User: The target is the bacterial small ribosomal subunit protein uS17.

Target sequence: MATKAEVTGVVVSSKMEKSVVVAVQRQVRHPLYGKIQRRTSRFVAHNTVDDIKVGDRVSLAETRPLSRRKRWVVTRVIERAK

Starting binder: SRAEANETLNIMINMAKPYPEDERKLLEMRKEGVSKEAFEKYRGLFRNLAEKSEEFRILVQYFRELVQ

This is the structural model for those sequences.
């Protein structure tokens, strides 16, 4: 079951050992202007899933920093690229 | 950066294999080179791709931001 601490995104790089870069889109309501803004961020995530591929849609959970920029972990693959 | 934009374009090309007309247009765009102007020229293609799946929607938005 996904919690509010989980985010989803698409793997955009799997070149590093045990890490993936995931593009995550977020919707942010601007409190002053009131309209929804969409932002896309690159998250570096620790990857424990075998055979993860670029293009896969994955779920990430926030964790303690594993390195300077790695504070996310892949929890599951939602949909394989195809 | 332009390198990230090219990598993202290649991802979309691979994901577009089930949609041959969209794949062809992406390949045409790649031959022209990535740029803000190229994205605008192919805006209809990207709109169509973004409606196919959430994965495409995320990648199209990411690509658009990369080429600005």

All structures and binding effects discussed here are computed predictions, not measurements.

What happens in the first trial, with binder mutations E54Y, R57M and E65K?

Expert: The variant scores below the starting design. In the binder's helix 4, E54 originally rests against target R57, binder R57 hydrogen-bonds to target Q25, and E65 touches target T40. Methionine cannot keep that hydrogen bond, but the variant has no reliable placement, so the cause is unclear.

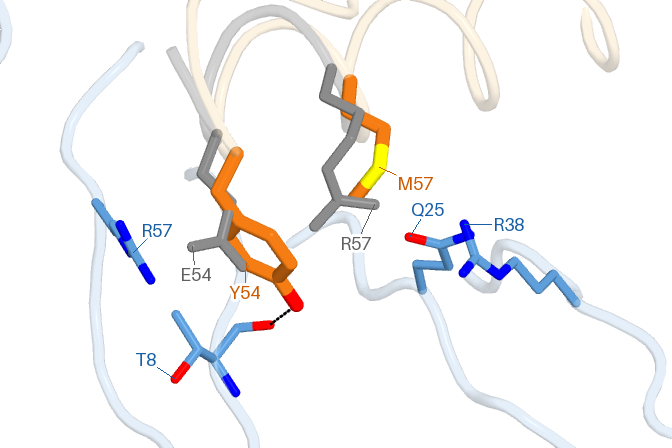
E54Y and R57M near target T8, Q25, R38 and R57, with old side chains gray, new ones orange and target residues blue. In every panel, a dashed line is a polar contact in that particular model; the text goes by what most predictions agree on, which may be fewer bonds.

User: What about E4L, E55A and Y62N?

Expert: They are predicted to be deleterious, leaving the binding mode uncertain. They remove the salt bridges from E4, in helix 1, to target R42 and from E55, in helix 4, to target R57. Also gone is the Y62 ring, which covers target V12, A23, T40 and R42.

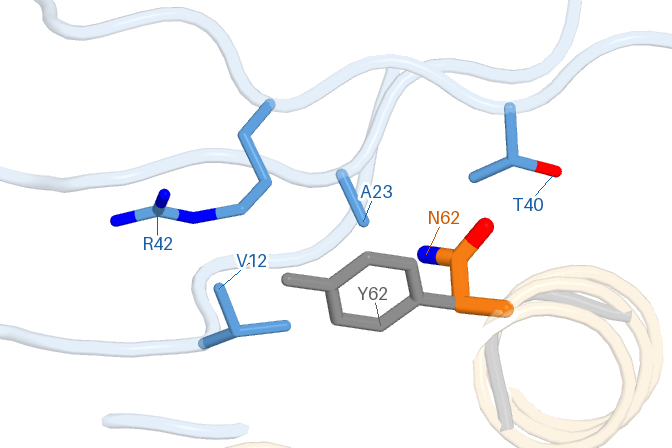
Y62N, overlaid on the earlier design's pose, with target V12, A23, T40 and R42.

User: And I11L with M15Y?

Expert: This pair comes out behind. In helix 1, I11 nestles against target V12 and V54, while M15 only grazes target G55. Altered branching or a bulky ring might spoil the fit, though no dependable pose shows which.

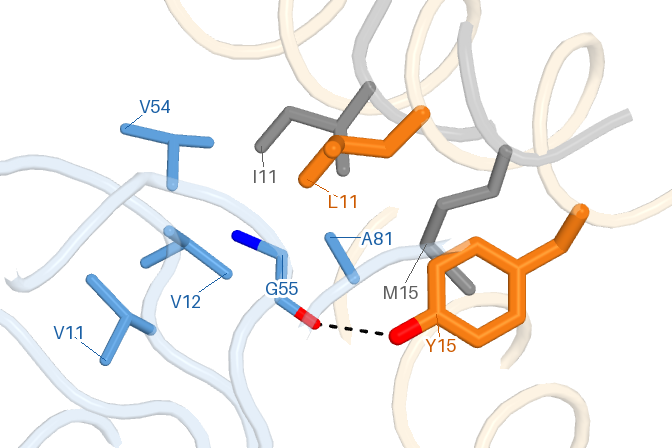
I11L and M15Y beside target V11, V12, V54, G55 and A81.

User: How do E54D, I58V and E65L fare?

Expert: They score below the starting design, without a settled pose. Valine shortens I58, which lies on target V10 and A23, and may leave a gap. The changes facing target R57 and T40 could also contribute.

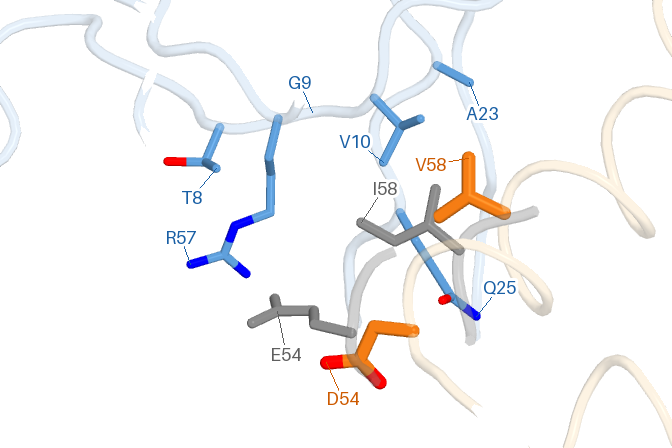
I58V and E54D with target T8, G9, V10, A23, Q25 and R57.

User: What does P18R do?

Expert: It is predicted to be beneficial, and the variant becomes the parent sequence. This loop proline hardly reaches target K82, whereas arginine lies against it. Both are positive, so any gain there presumably comes from their long aliphatic stems. An unfavorable approach between binder E55 and target E79 also disappears.

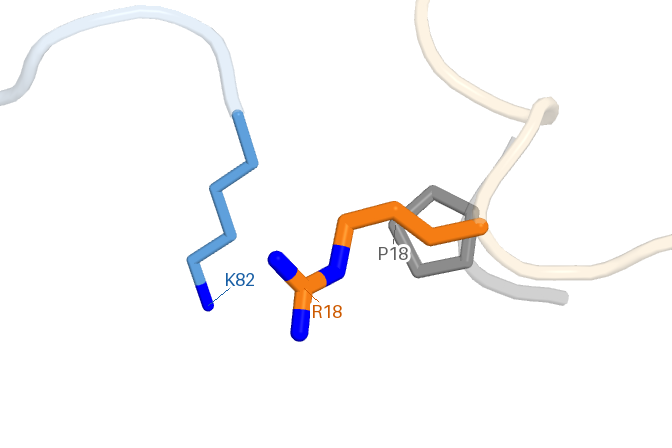
P18R next to target K82.

User: Building on that, what about L59K and Q61W?

Expert: They come out far behind, with no trustworthy pose. In helix 4, L59 sits on target V10 and Q61 hydrogen-bonds to the backbone of target R38. A charge on a hydrophobic patch and a bulky ring at a polar contact are both plausible liabilities.

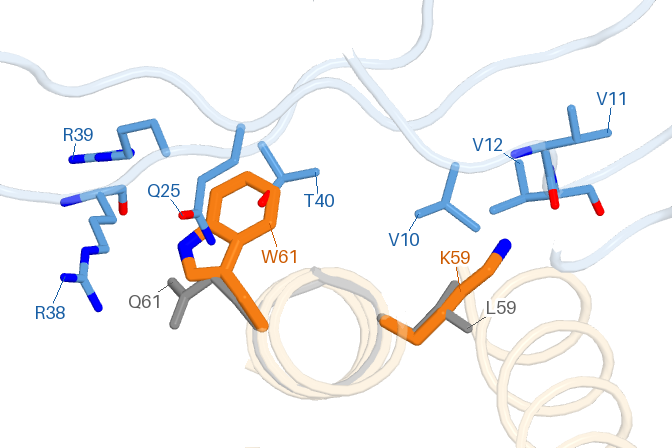
Q61W and L59K, overlaid on the earlier pose, with target V10, V11, V12, Q25, R38, R39 and T40.

User: And M15N with E55H?

Expert: The prediction is strongly deleterious. M15 offers little contact to lose, while E55 touches target V10, R57 and E79 and pairs with that arginine's charge. Histidine may fit poorly there, but the variant's placement is too uncertain to tell.

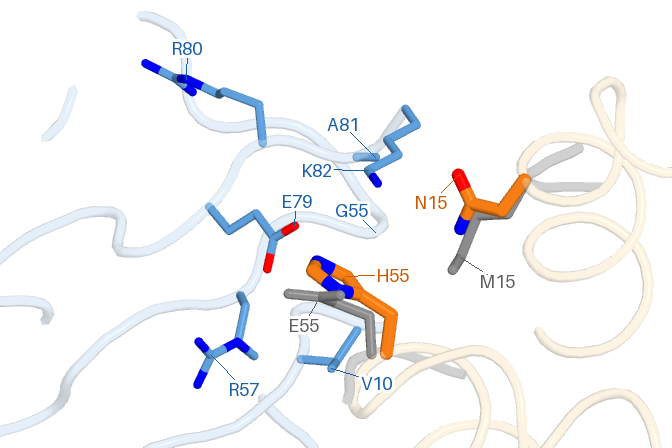
E55H and M15N near target V10, G55, R57, E79, R80, A81 and K82.

User: What comes of E7T and Y62F?

Expert: They score far below the parent sequence and yield no clear pose. Threonine gives up the helix 1 salt bridge to target K15, and phenylalanine lacks the hydroxyl with which Y62 can hydrogen-bond to target R42. Neither loss is isolated.

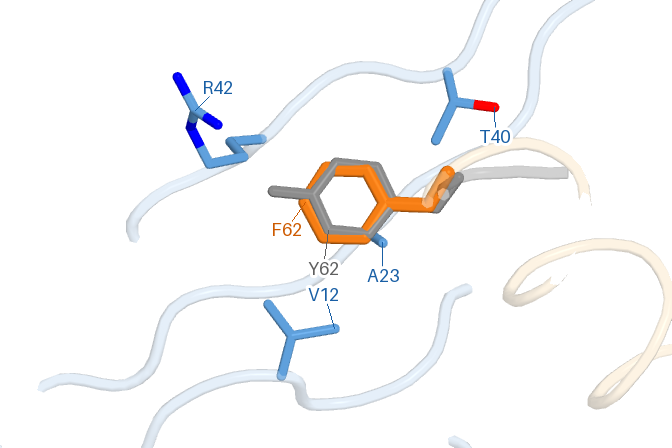
Y62F with target V12, A23, T40 and R42.

User: What about I58L alone?

Expert: It is predicted to be strongly deleterious, and the binder no longer docks convincingly. Leucine is just as large and hydrophobic, so the surface at target V10 and A23 probably selects for isoleucine's shape, with its branch close to the backbone.

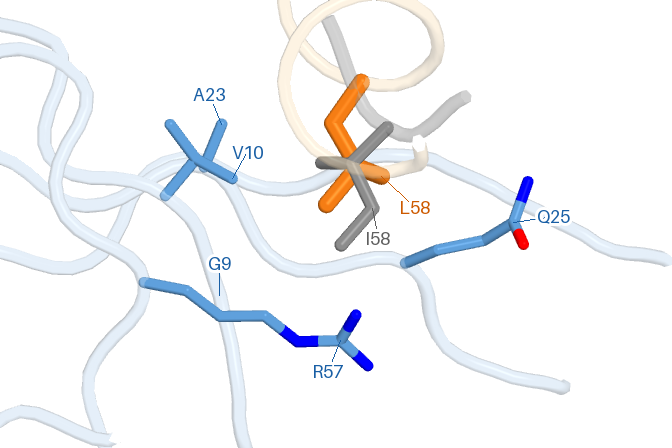
I58L among target G9, V10, A23, Q25 and R57.

User: And E54D alone?

Expert: It comes out behind. Aspartate keeps the contact with target R57 and even adds a salt bridge, so the contacts don't explain the drop. Its weaker helix-forming tendency is one possibility.

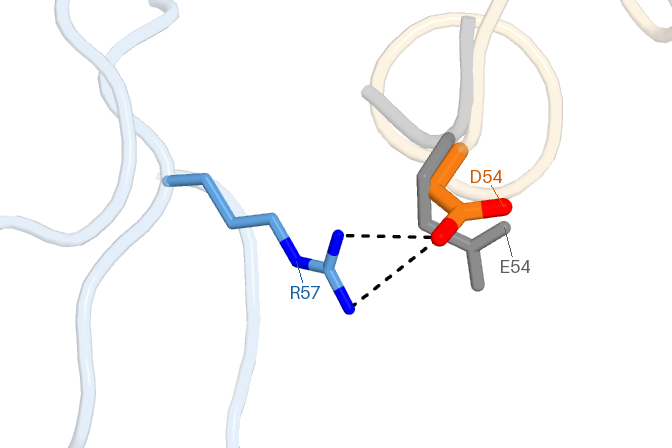
E54D beside target R57.

User: How does I58V do with Y62S?

Expert: The pair scores far below the parent sequence, with no reliable pose. Both side chains shrink, a helical turn apart, which probably leaves the patch around target V10, V12 and A23 poorly covered.

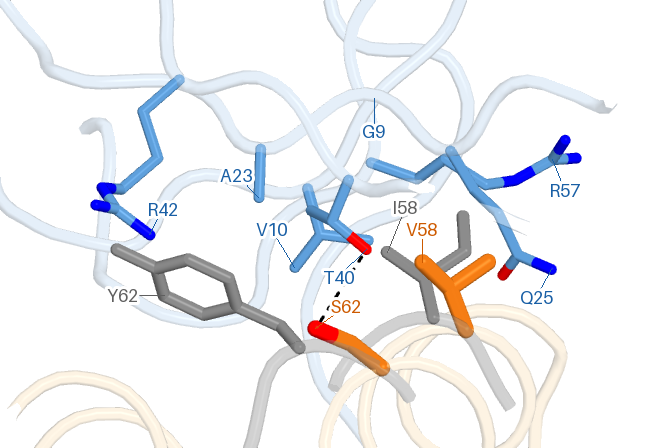
Y62S and I58V with target G9, V10, A23, Q25, T40, R42 and R57.

User: What does L59F do?

Expert: It comes out far behind. Leucine fits against target V10, but with phenylalanine no convincing complex emerges. Hydrophobicity alone seems insufficient, and the rigid ring may be the wrong shape for this spot.

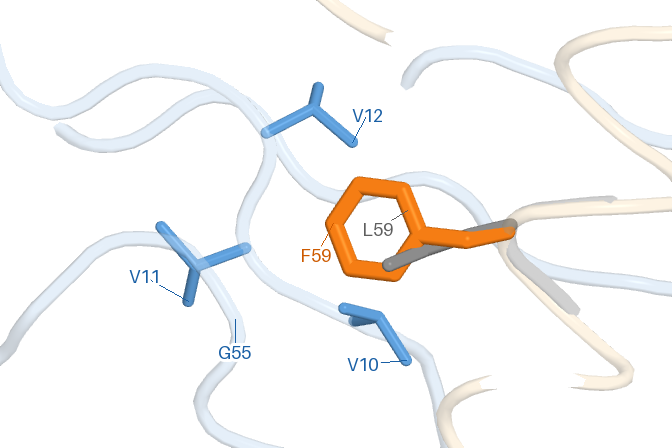
L59F, overlaid on the earlier pose, with target V10, V11, V12 and G55.

User: What about E4D, E55D and Y62F?

Expert: Together they are predicted to be strongly deleterious. The aspartates keep the charge but shorten the reach toward target R42 and R57, and position 62 again loses its hydroxyl. With the pose unresolved, these effects cannot be separated.

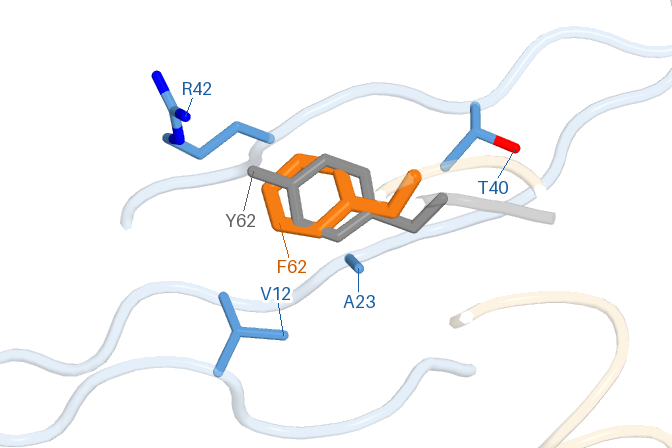
Y62F facing target V12, A23, T40 and R42.

User: And E7D, L59A and Y62L?

Expert: They score far below the parent sequence, and the docking is uncertain. All shorten side chains that touch the target: E7 at its K15, L59 at its V10, and Y62 around its T40 and R42. Trimming L59 is a suspect, given that position's apparent sensitivity to shape.

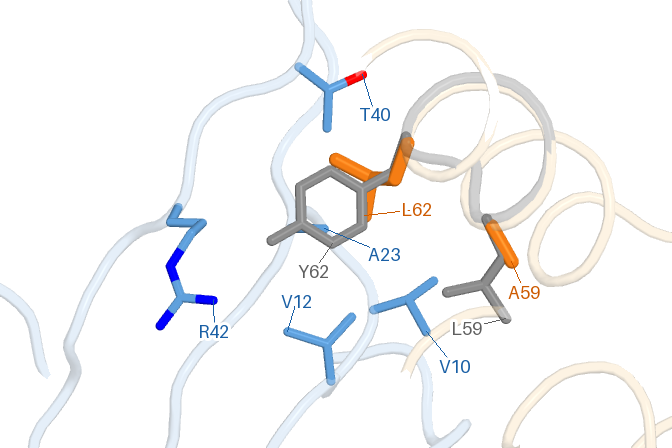
Y62L and L59A, overlaid on the earlier pose, with target V10, V12, A23, T40 and R42.

User: How do M15K, E55W and E65T fare?

Expert: They are predicted to be roughly neutral and are not kept. The new lysine forms a salt bridge with target E79. Tryptophan trades the bridge to target R57 for packing and a backbone hydrogen bond at target G55, while still touching target V10. Threonine loses E65's hold on target R39 and T40, and the contacts of binder R18 and Q61 vanish, so gains and losses seem to cancel.

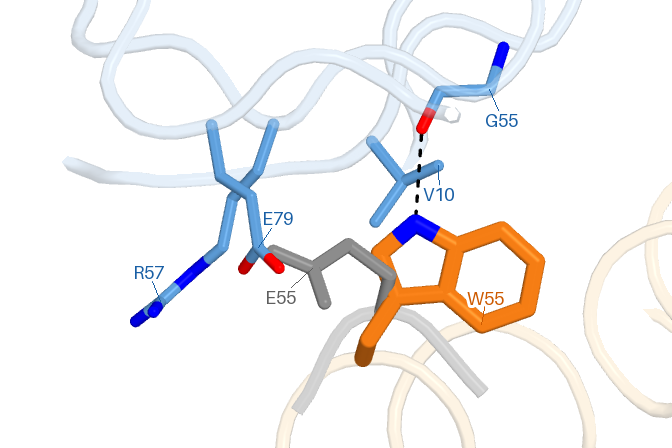
E55W with target V10, G55, R57 and E79.

User: What about E55Q with Q61S?

Expert: This pair comes out far ahead and joins the parent sequence. Glutamine keeps the packing on target V10, R57 and E79, replacing the salt bridge with a hydrogen bond to the backbone of target R80. Being uncharged may suit a site flanked by both charges.

Serine swaps the bond to target R38's backbone for hydrogen bonds to target Q25 and T40, perhaps letting the helix settle closer. Binder Y62 also gains contact with target S41, and binder E65 a salt bridge with target R39. Neither mutation can take sole credit.

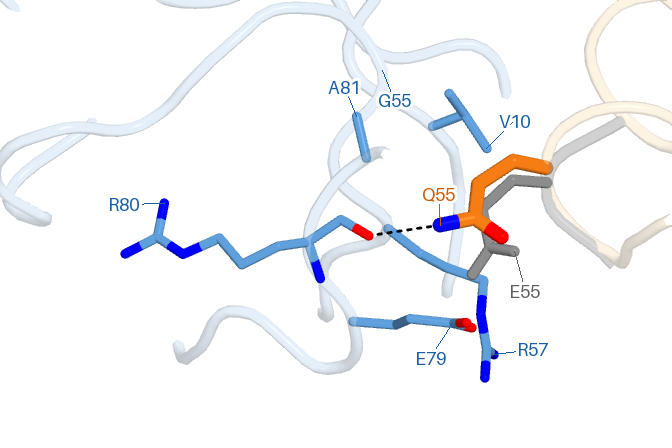
E55Q near target V10, G55, R57, E79, R80 and A81.

User: What do E7R and L59I do from there?

Expert: They score far below the new parent sequence. Arginine turns the salt bridge with target K15 into a meeting of like charges, and isoleucine touches target V12 instead of V10. Binder E4 also loses its bridge to target R42. Repulsion and shifted packing could both matter.

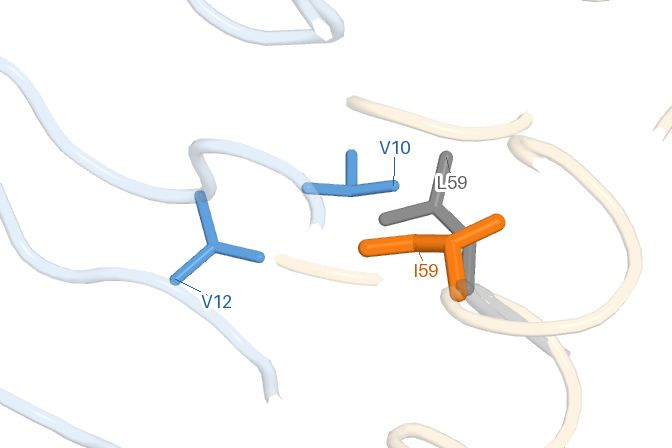
L59I with target V10 and V12.

User: And binder R57K?

Expert: It is predicted to be about neutral and is not carried forward. Lysine loses the hydrogen bond to target Q25 and remains a positive charge near target R38, suggesting that this bond adds little.

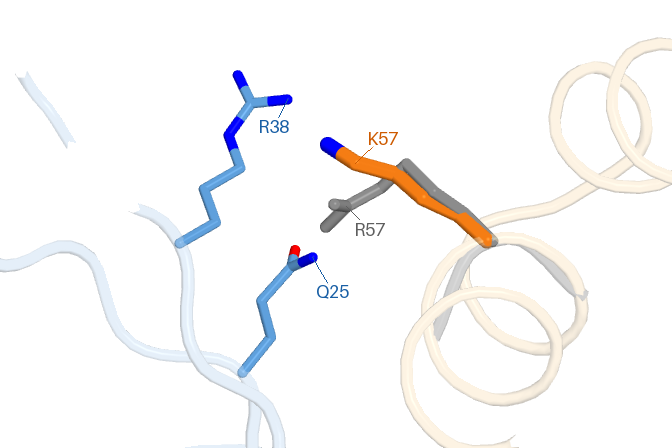
Binder R57K beside target Q25 and R38.

User: What about E4A, E54F and Y62L?

Expert: They come out ahead and are kept. Phenylalanine extends position 54's contact from target R57 across the strand at T8, G9 and V10. Leucine covers less than tyrosine but stays on target T40 and R42, and binder I58 now also reaches target Q25. Alanine gives up the salt bridge to target R42, binder E7 loses its bridge to target K15, and binder Q55 leaves target E79 and R80.

Broader nonpolar packing may outweigh these losses, though no mutation is isolated. E54Y and Y62L each appeared in losing combinations, so the accompanying changes probably matter.

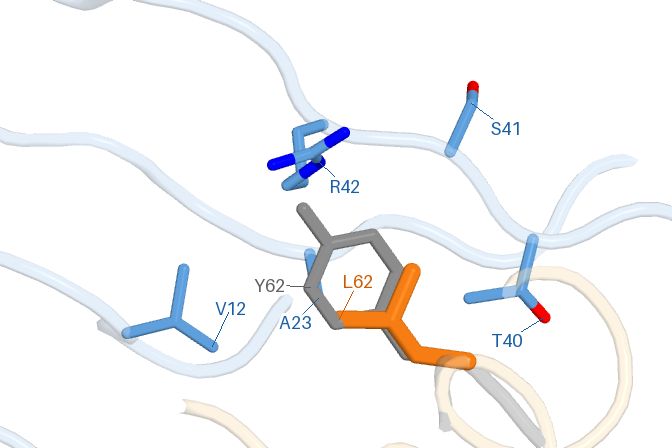
Y62L with target V12, A23, T40, S41 and R42.

User: Which design is best overall, and what does this target want?

Expert: The best carries E4A, P18R, E54F, E55Q, Q61S and Y62L. It scores far above the starting design, with a confidently predicted interface.

Final binder: SRAAANETLNIMINMAKRYPEDERKLLEMRKEGVSKEAFEKYRGLFRNLAEKSFQFRILVSLFRELVQ

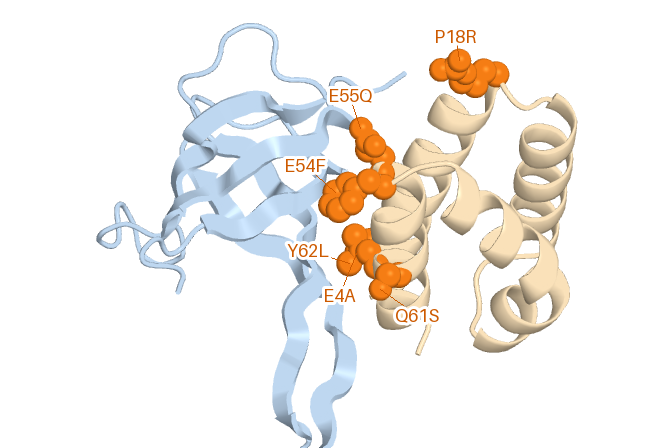
The final complex, with the target pale blue, the binder pale orange and side chains that differ from the start as orange spheres.

The predictions favor close hydrophobic packing of helix 4 on the target's strands around V10. Binder I58 and L59 appear to need their particular shapes, joined by phenylalanine at 54, leucine at 62 and, from helix 1, I11 on target V12 and V54. Around that core they favor neutral hydrogen bonders, with Q55 reaching target G55's backbone and the small S61 meeting target Q25 and T40. A long arginine at binder position 18 lies along target K82.

Salt bridges from binder positions 4, 7 and 55 look dispensable, and binder position 57 accepts lysine or arginine. The predictions argue against reshaping I58 or L59, placing aspartate at 54 and, less certainly, pointing a positive charge at target K15.